The target was the Rap1a immunity protein domain-containing protein from Comamonas.

Target sequence: MKAIQGTAALLVALLCGPHLHAQQITGNELHQWLSETQKSQAGIALDHQQVSIARGYVLGVAETLVSSKAICIPDGITRDQILDIIPMMLYAKPQLRHMNANSLVSRALQDVFPCKPR

Starting minibinder: MREEKRRRARLPFNILRRVFPEFDELAREVAAERGLSIDELEEMIADGDPEAFEIAEETMERFARGQGADPEVMLRLLRKSIARVKRILAE

A model of the two together, with the target as the first chain:
């Protein structure tokens, strides 16, 4: 029993790695990914994987918030309009970049798309 | 149909004003310097008036400088949004 528990703990430690609690991305990572989206270098193709990660992350948070009725997006708002909010916020307010990316995106979207009338 | 296009055209500007109260304050100031209310500016955007886009760009430049952000980056992002507005109005 003790040997099995020790083996399981070792395997869990190896699988978890030293970065598991650092898996929460911050505004810094999101800013970096979205900067690759905003910049086009002559003769260099965009890193489509980073662009897709950034787009998927922001839209995934938005869809979760819509499903939980935490935000209400008016008809006619495009996905690109939703995606534009975050890079502007991160560029304009670098003091926010240290926050968890989920919190940043959620707060921004709730400010823009409240479900109650203003 | 025409009203929906106009609503969609105004919306990106109004999103910026909601996200950034400082941008909203500057937008009102820049419009007022041109003798315009914020409501008049919104309608000019919906009309596709080039002066409205110039006001939006000046507002963004002032906003970026006030935040310590790079005005060229912020203007590039705004111009992307302006291009979308122009496409909506041309539909």
């Amino acid at each position: 029993m003790k040997a099995i528990q020790g083996t399981a703990a070792l395997l869990v430690a190896l699988l978890c790695g030293p970065h598991l609690h650092a898996q929460q991305i911050t505004g810094n990572e999101l800013h970096q990914w979205l900067s690759e989206t905003q910049k086009s270098q002559a003769g260099i193709a965009l890193d489509h994987q980073q662009v897709s990660i950034a787009r998927g992350y922001v839209l995934g948070v938005a869809e979760t918030l819509v499903s939980s009725k935490a935000i209400c997006i008016p008809d006619g708002i495009t996905r690109d309009q939703i995606l534009d909010i975050i890079p502007m916020m991160l560029y304009a307010k670098p003091q926010l970049r240290h926050m968890n990316a989920n919190s940043l995106v959620s707060r921004a979207l709730q400010d823009v798309f409240p479900c109650k009338p203003r | 149909m025409r009203e929906e296009k106009r609503r969609r055209a105004r919306l990106p500007f109004n999103i910026l004003r909601r996200v950034f109260p400082e941008f909203d304050e500057l937008a009102r100031e820049v419009a007022a310097e041109r003798g315009l209310s914020i409501d008049e500016l919104e309608e000019m955007i919906a009309d596709g008036d080039p002066e409205a886009f110039e006001i939006a760009e000046e507002t963004m430049e002032r906003f970026a400088r006030g935040q310590g952000a790079d005005p060229e980056v912020m203007l590039r992002l705004l111009r992307k949004s302006i291009a979308r507005v122009k496409r909506i109005l041309a539909e």

Every structure and every verdict on binding here was computed, not measured.

## Candidate 1: Q67E

The first swap was Q67E, in the binder's fourth helix, and predicted binding held. The glutamine had rested against the target's A92, while the glutamate formed a salt bridge with the target's K93. Trading one contact for the other apparently gained little, and the starting design stayed.

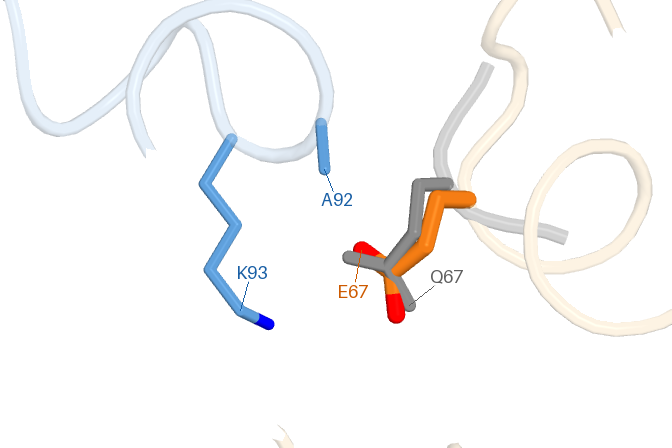
Q67E beside target A92 and K93, with the old side chain in gray, the new one in orange and target residues in blue. These views use one predicted model apiece and draw its polar contacts as dashes; the description keeps to bonds found in a majority of the models.

## Candidate 2: R76V

When R76V was applied to the binder's fifth helix, predicted binding stayed flat. Arginine had only grazed the target's Q38, and valine only grazed its Q41, so there was probably little to lose or gain.

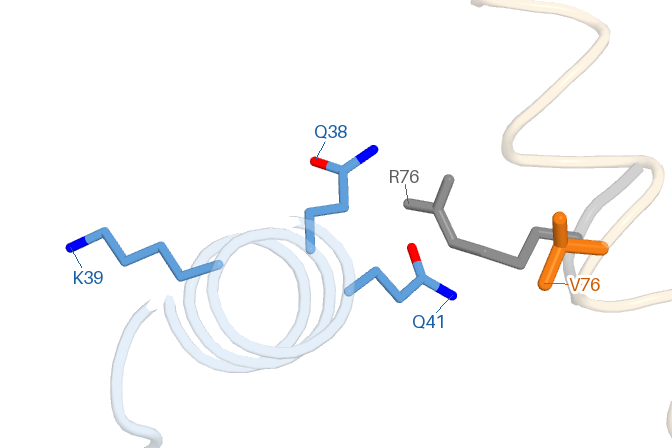
R76V with target Q38, K39 and Q41.

## Candidate 3: Q67Y

For Q67Y, the prediction was weaker binding. The glutamine had leaned on the target's A92, but the tyrosine variant could not be placed reliably on the target. The ring may have been too bulky for a spot that had accepted glutamate.

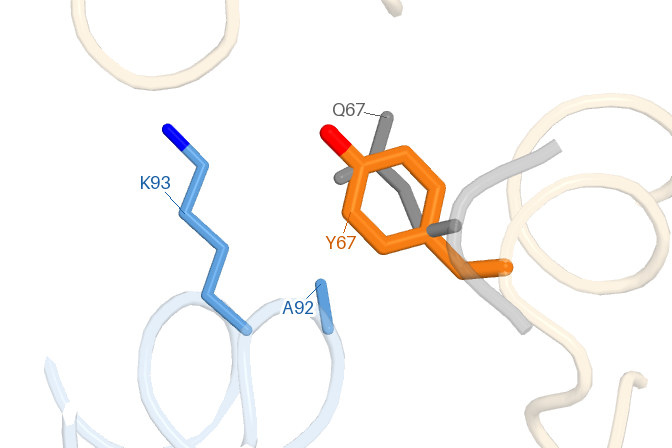
Q67Y near target A92 and K93.

## Candidate 4: R76N

Next came R76N, and computed binding was about unchanged. Like the arginine, asparagine merely brushed the target's Q38. With valine also tolerated, this binder position seemed peripheral, and the starting design remained the best so far.

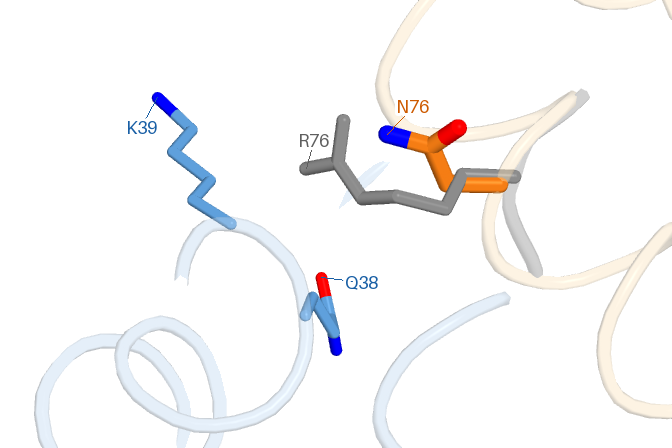
R76N beside target Q38 and K39.

## Candidate 5: L77H

With L77H in the fifth helix, predicted binding went up sharply. Leucine had touched the target's Q38 and M88, and histidine kept only M88. Elsewhere, the binder's R18 settled against the target's V112, and the backbone of binder D70 gained a hydrogen bond to target Y91.

The histidine's own contacts did not explain so large a gain, which may have come from a subtle change in how the whole binder sat. This became the best design so far, and L77H was carried forward.

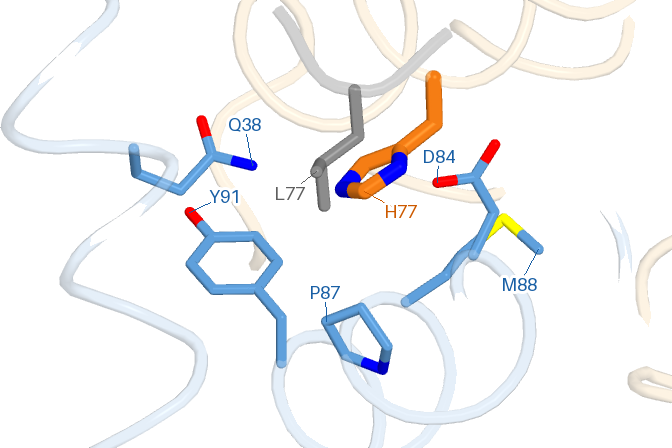
L77H among target Q38, D84, P87, M88 and Y91.

## Candidate 6: Q67E with H77

Q67E, now on top of L77H, brought a large predicted loss. In this background the glutamine barely reached the target's A92 and K93, and the glutamate variant had no dependable bound structure to reveal a cause. A swap that had been neutral in one design was costly in a nearly identical one.

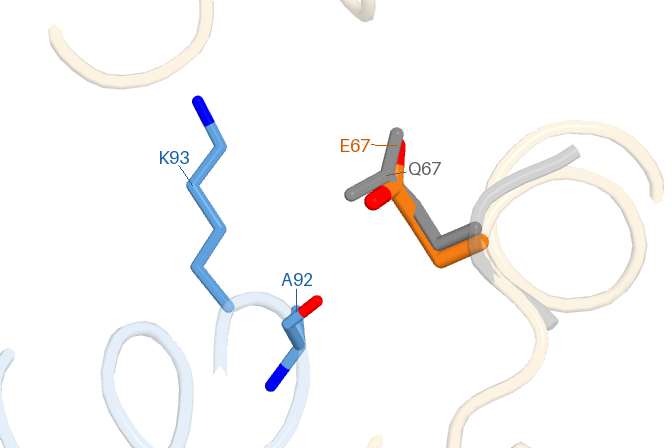
Q67E laid onto the earlier design's pose, near target A92 and K93.

## Candidate 7: K80N

The swap here was K80N, in the fifth helix, and modelled binding worsened greatly. The lysine, salt-bridged to the target's D84 in the starting design, touched it only lightly in the best design so far. Asparagine made no lasting contact at all.

Binder M74 also lost target A92, while binder D70 and R84 gained packing on target Y91 and D80, respectively. A long, positive side chain near the target's acidic D84 may have mattered even without close contact.

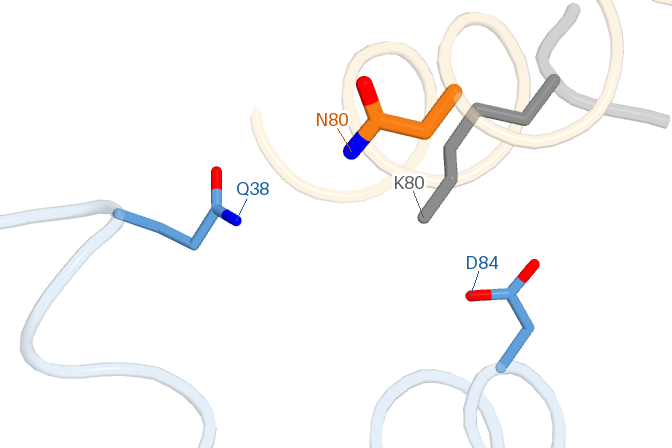
K80N with target Q38 and D84.

## Candidate 8: R8H

When R8H went into the first helix, predicted binding fell steeply. Arginine had skimmed the target's G76, whereas histidine hydrogen-bonded to the backbone of target D75, and binder H77 picked up target P87. However, the binder's R18 now lay close to the target's R118. Repulsion between those positive charges may have outweighed the added contacts.

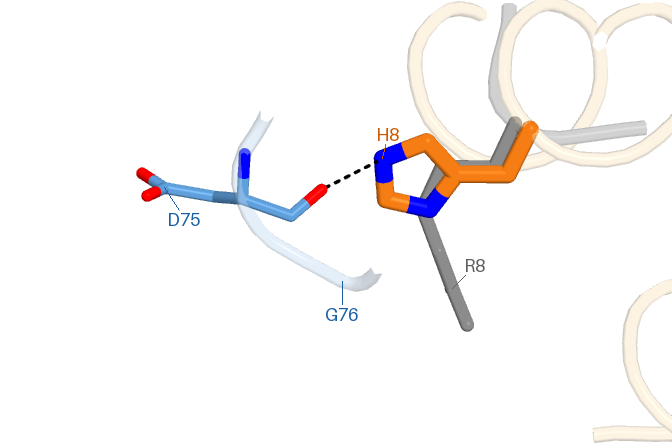
R8H next to target D75 and G76.

## Candidate 9: I15T

For I15T, also in the first helix, the forecast was a severe impairment. The isoleucine had nestled against the target's I85, V112 and F113, and the variant had no trustworthy placement. Threonine is also branched, but it is smaller and polar, so it was probably a poor match for this hydrophobic patch.

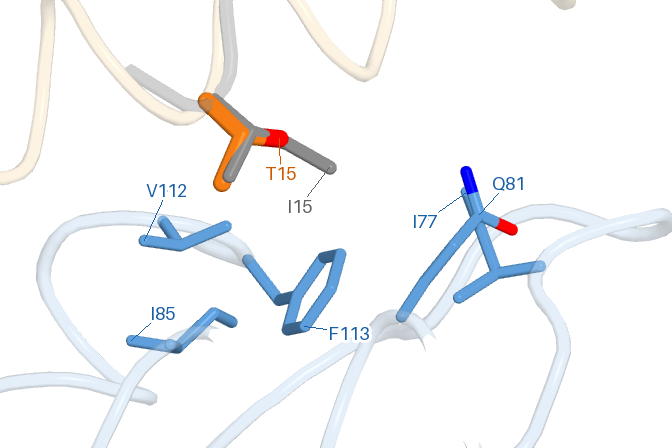
I15T among target I77, Q81, I85, V112 and F113.

## Candidate 10: R84I

Then came R84I, in the fifth helix, and predicted binding improved. Both arginine and isoleucine lay against the target's Q81. The difference appeared at the binder's H77, which now packed against the target's D84 and hydrogen-bonded to it.

Removing the long, charged arginine may have left that aspartate freer to pair with the histidine. R84I joined L77H in the best design so far.

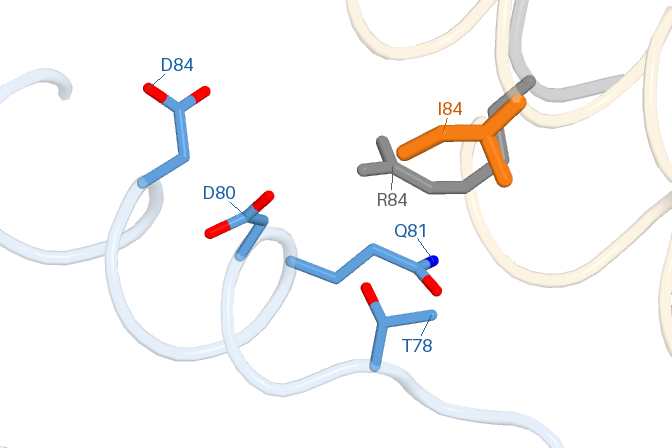
Binder swap R84I with target T78, D80, Q81 and D84.

## Candidate 11: R18E

With R18E in the first helix, expected binding dropped a long way. Arginine had both packed against the target's V112 and hydrogen-bonded to its backbone. Glutamate is shorter, oppositely charged and unable to donate such a bond, which could be why no convincing complex emerged.

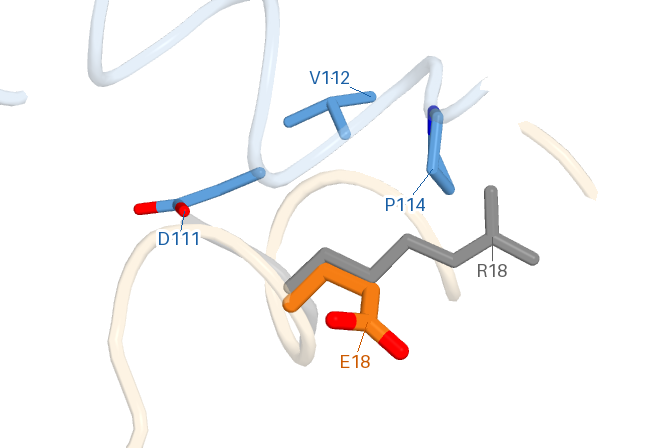
R18E near target D111, V112 and P114.

## Candidate 12: F20V

F20V, in the loop after the first helix, meant a heavy predicted loss. The phenylalanine ring had spanned the target's M88, M89, A92 and K93. The valine variant's position on the target was uncertain, plausibly because so short a side chain could not cover that surface.

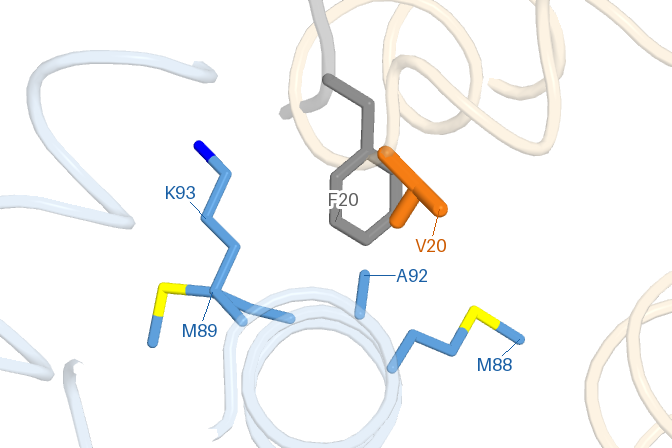
F20V with target M88, M89, A92 and K93.

## Candidate 13: H77V

This time the swap was H77V, and computed binding was far worse. Histidine had hydrogen-bonded to the target's D84 and pressed against both D84 and M88, while valine gave no reliable bound arrangement. Besides lacking the polar group, valine has less reach and is not especially favorable in helices, so the lost bond need not have been the cause.

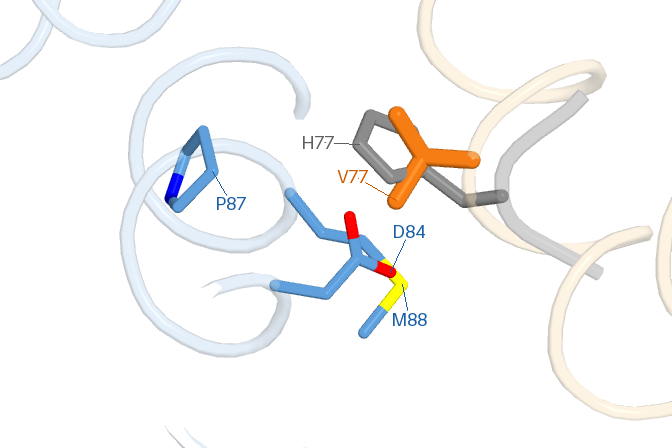
H77V laid onto the earlier design's pose, with target D84, P87 and M88.

## Candidate 14: V19L

When V19L was applied to the first helix, predicted binding went up. Valine had reached only the target's V112. Leucine kept that contact and extended to the target's I85, M89 and A108, so its extra carbon seemed to fill hydrophobic space that valine had left open. The best design so far now carried V19L/L77H/R84I.

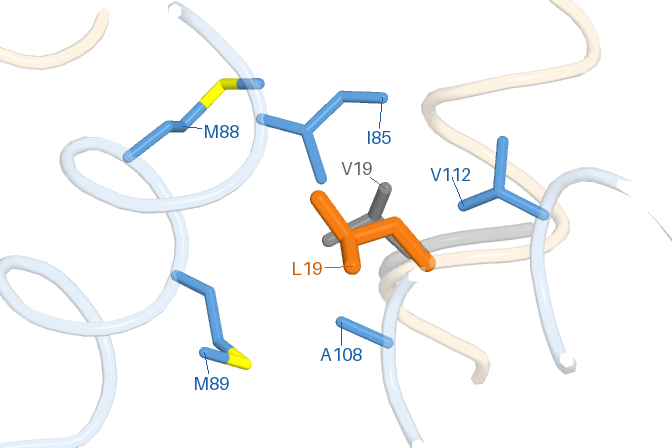
V19L among target I85, M88, M89, A108 and V112.

## Candidate 15: H77L

H77L, which restored the starting residue, was a predicted wash. Histidine had hydrogen-bonded to the target's D84 and touched its P87 and M88, whereas leucine sat against M88 and Y91. Binder R8 also gained packing on target G76, and binder L19 traded target M89 for M88.

Histidine's large earlier advantage therefore seemed to depend on context, fading once V19L and R84I were both present. H77 was kept.

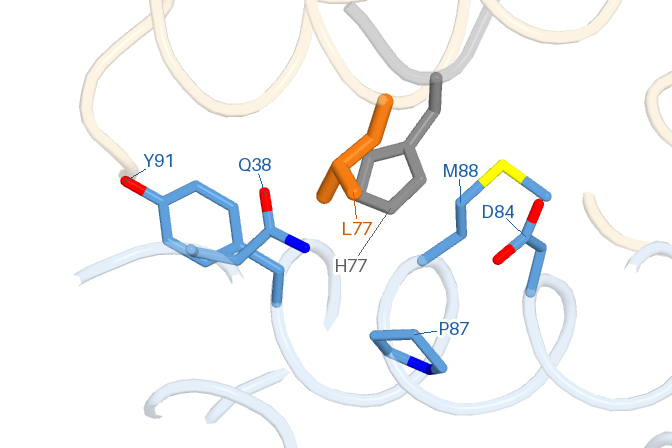
H77L with target Q38, D84, P87, M88 and Y91.

## Candidate 16: F20Y

The next swap was F20Y, and modelled binding worsened drastically. Phenylalanine had lain across the target's M88, M89, A92 and K93, but the tyrosine variant could not be positioned with confidence. The added hydroxyl may have lacked room or a polar partner. Together with the valine result, this suggested a close fit for a plain aromatic ring.

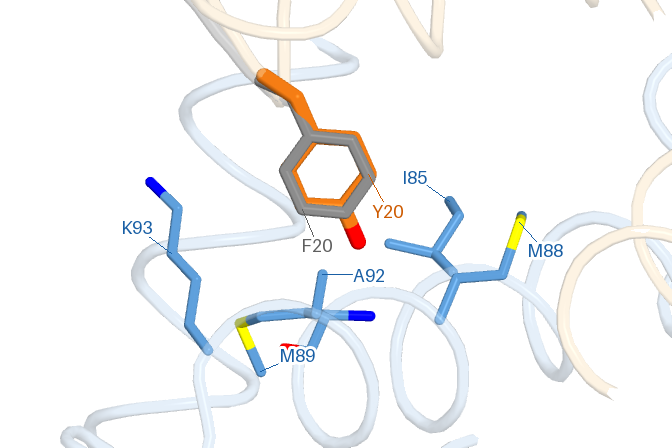
F20Y beside target I85, M88, M89, A92 and K93.

## Candidate 17: A69R

With A69R in the loop before the fifth helix, predicted binding stayed level. Alanine had touched only the target's Y91. Arginine kept that contact, hydrogen-bonded to the Y91 backbone and reached the target's A92 and P94, but it also approached the target's R97. Charge repulsion may have cancelled the gains, and the swap was not kept.

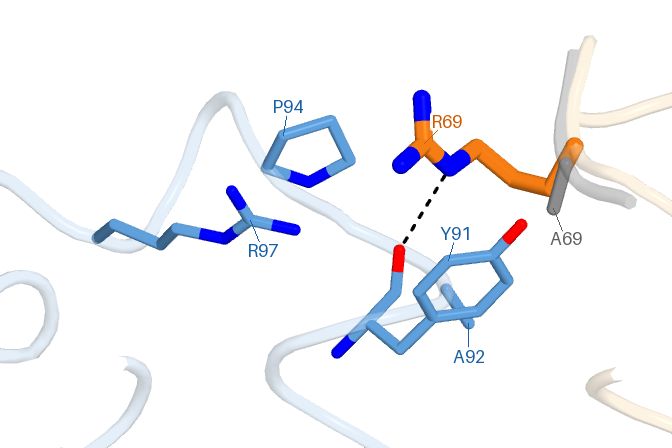
A69R near target Y91, A92, P94 and R97.

## Candidate 18: H77M

For H77M, the prediction was a draw. Methionine gave up histidine's contacts with the target's D84 and P87 and, like leucine, rested on its M88 and Y91. Binder M74 meanwhile lost touch with target M88. Hydrophobic packing apparently could stand in for the hydrogen bond, given more reach than valine offered, but H77 stayed.

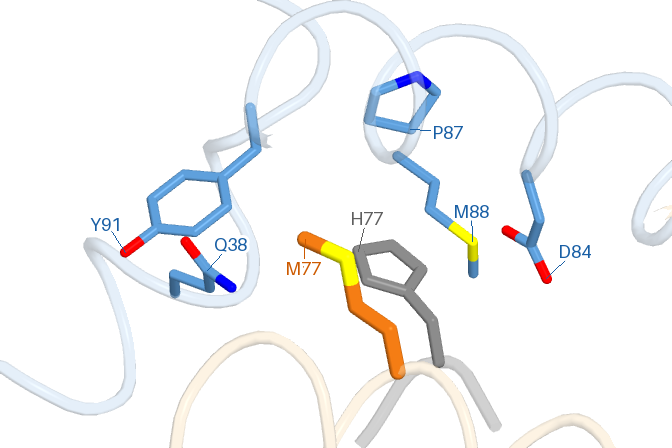
H77M among target Q38, D84, P87, M88 and Y91.

## Candidate 19: L19M

The swap in this candidate was L19M, and predicted binding worsened. Methionine retained the target's I85, M89 and V112 but exchanged A108 for M88. Leucine's branched tip may have fitted this hollow better than either the flexible methionine or the shorter valine, and L19 was retained.

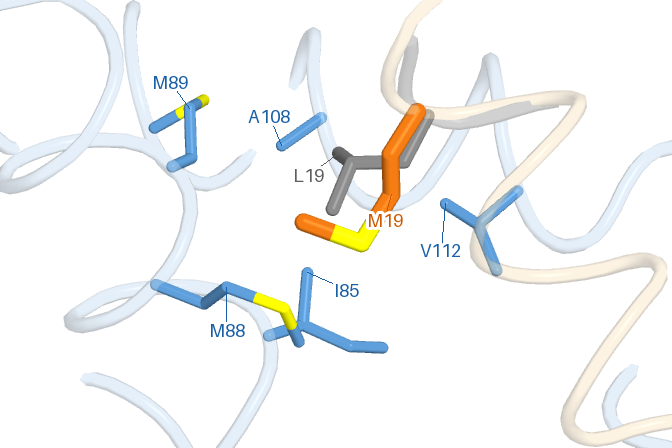
L19M with target I85, M88, M89, A108 and V112.

## What this target wants

The best design overall was candidate 14, with V19L/L77H/R84I, and its predicted binding was far better than that of the start.

Final sequence: MREEKRRRARLPFNILRRLFPEFDELAREVAAERGLSIDELEEMIADGDPEAFEIAEETMERFARGQGADPEVMLRHLRKSIAIVKRILAE

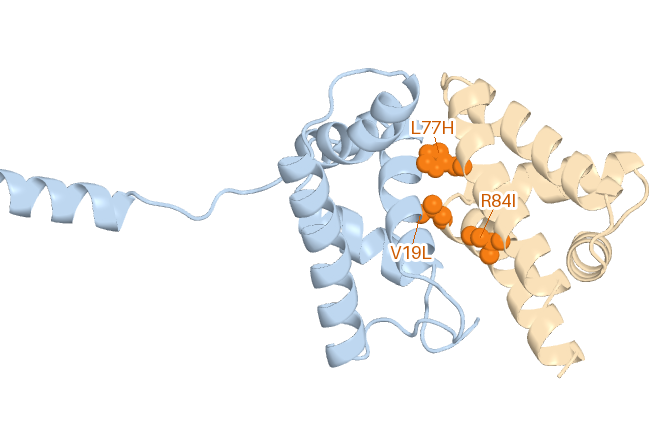
The final complex, with the target in pale blue, the binder in pale orange and the side chains changed by V19L/L77H/R84I as orange spheres.

The predictions favored closely fitted hydrophobic side chains over the target's I85, M88, M89, A108, V112 and F113. On the binder, that meant isoleucine at 15, leucine at 19 and phenylalanine at 20, alongside an arginine at 18 bonding to the backbone of target V112. Even modest departures, such as I15T, L19M and F20Y, were disfavored, as were shrinking F20 to valine and reversing the charge of R18.

Along the binder's fifth helix, they favored lysine at 80 near the target's D84, and isoleucine over arginine at 84, against the target's Q81. Binder position 77 called for a side chain able to reach target M88. Histidine, leucine and methionine did about equally well in the final background, while valine fared badly in an earlier one.

Around the edges, the predictions tolerated change at binder position 76 but favored keeping R8 and Q67. Extra contacts brought no predicted benefit when they came with a binder arginine close to the target's R97 or R118.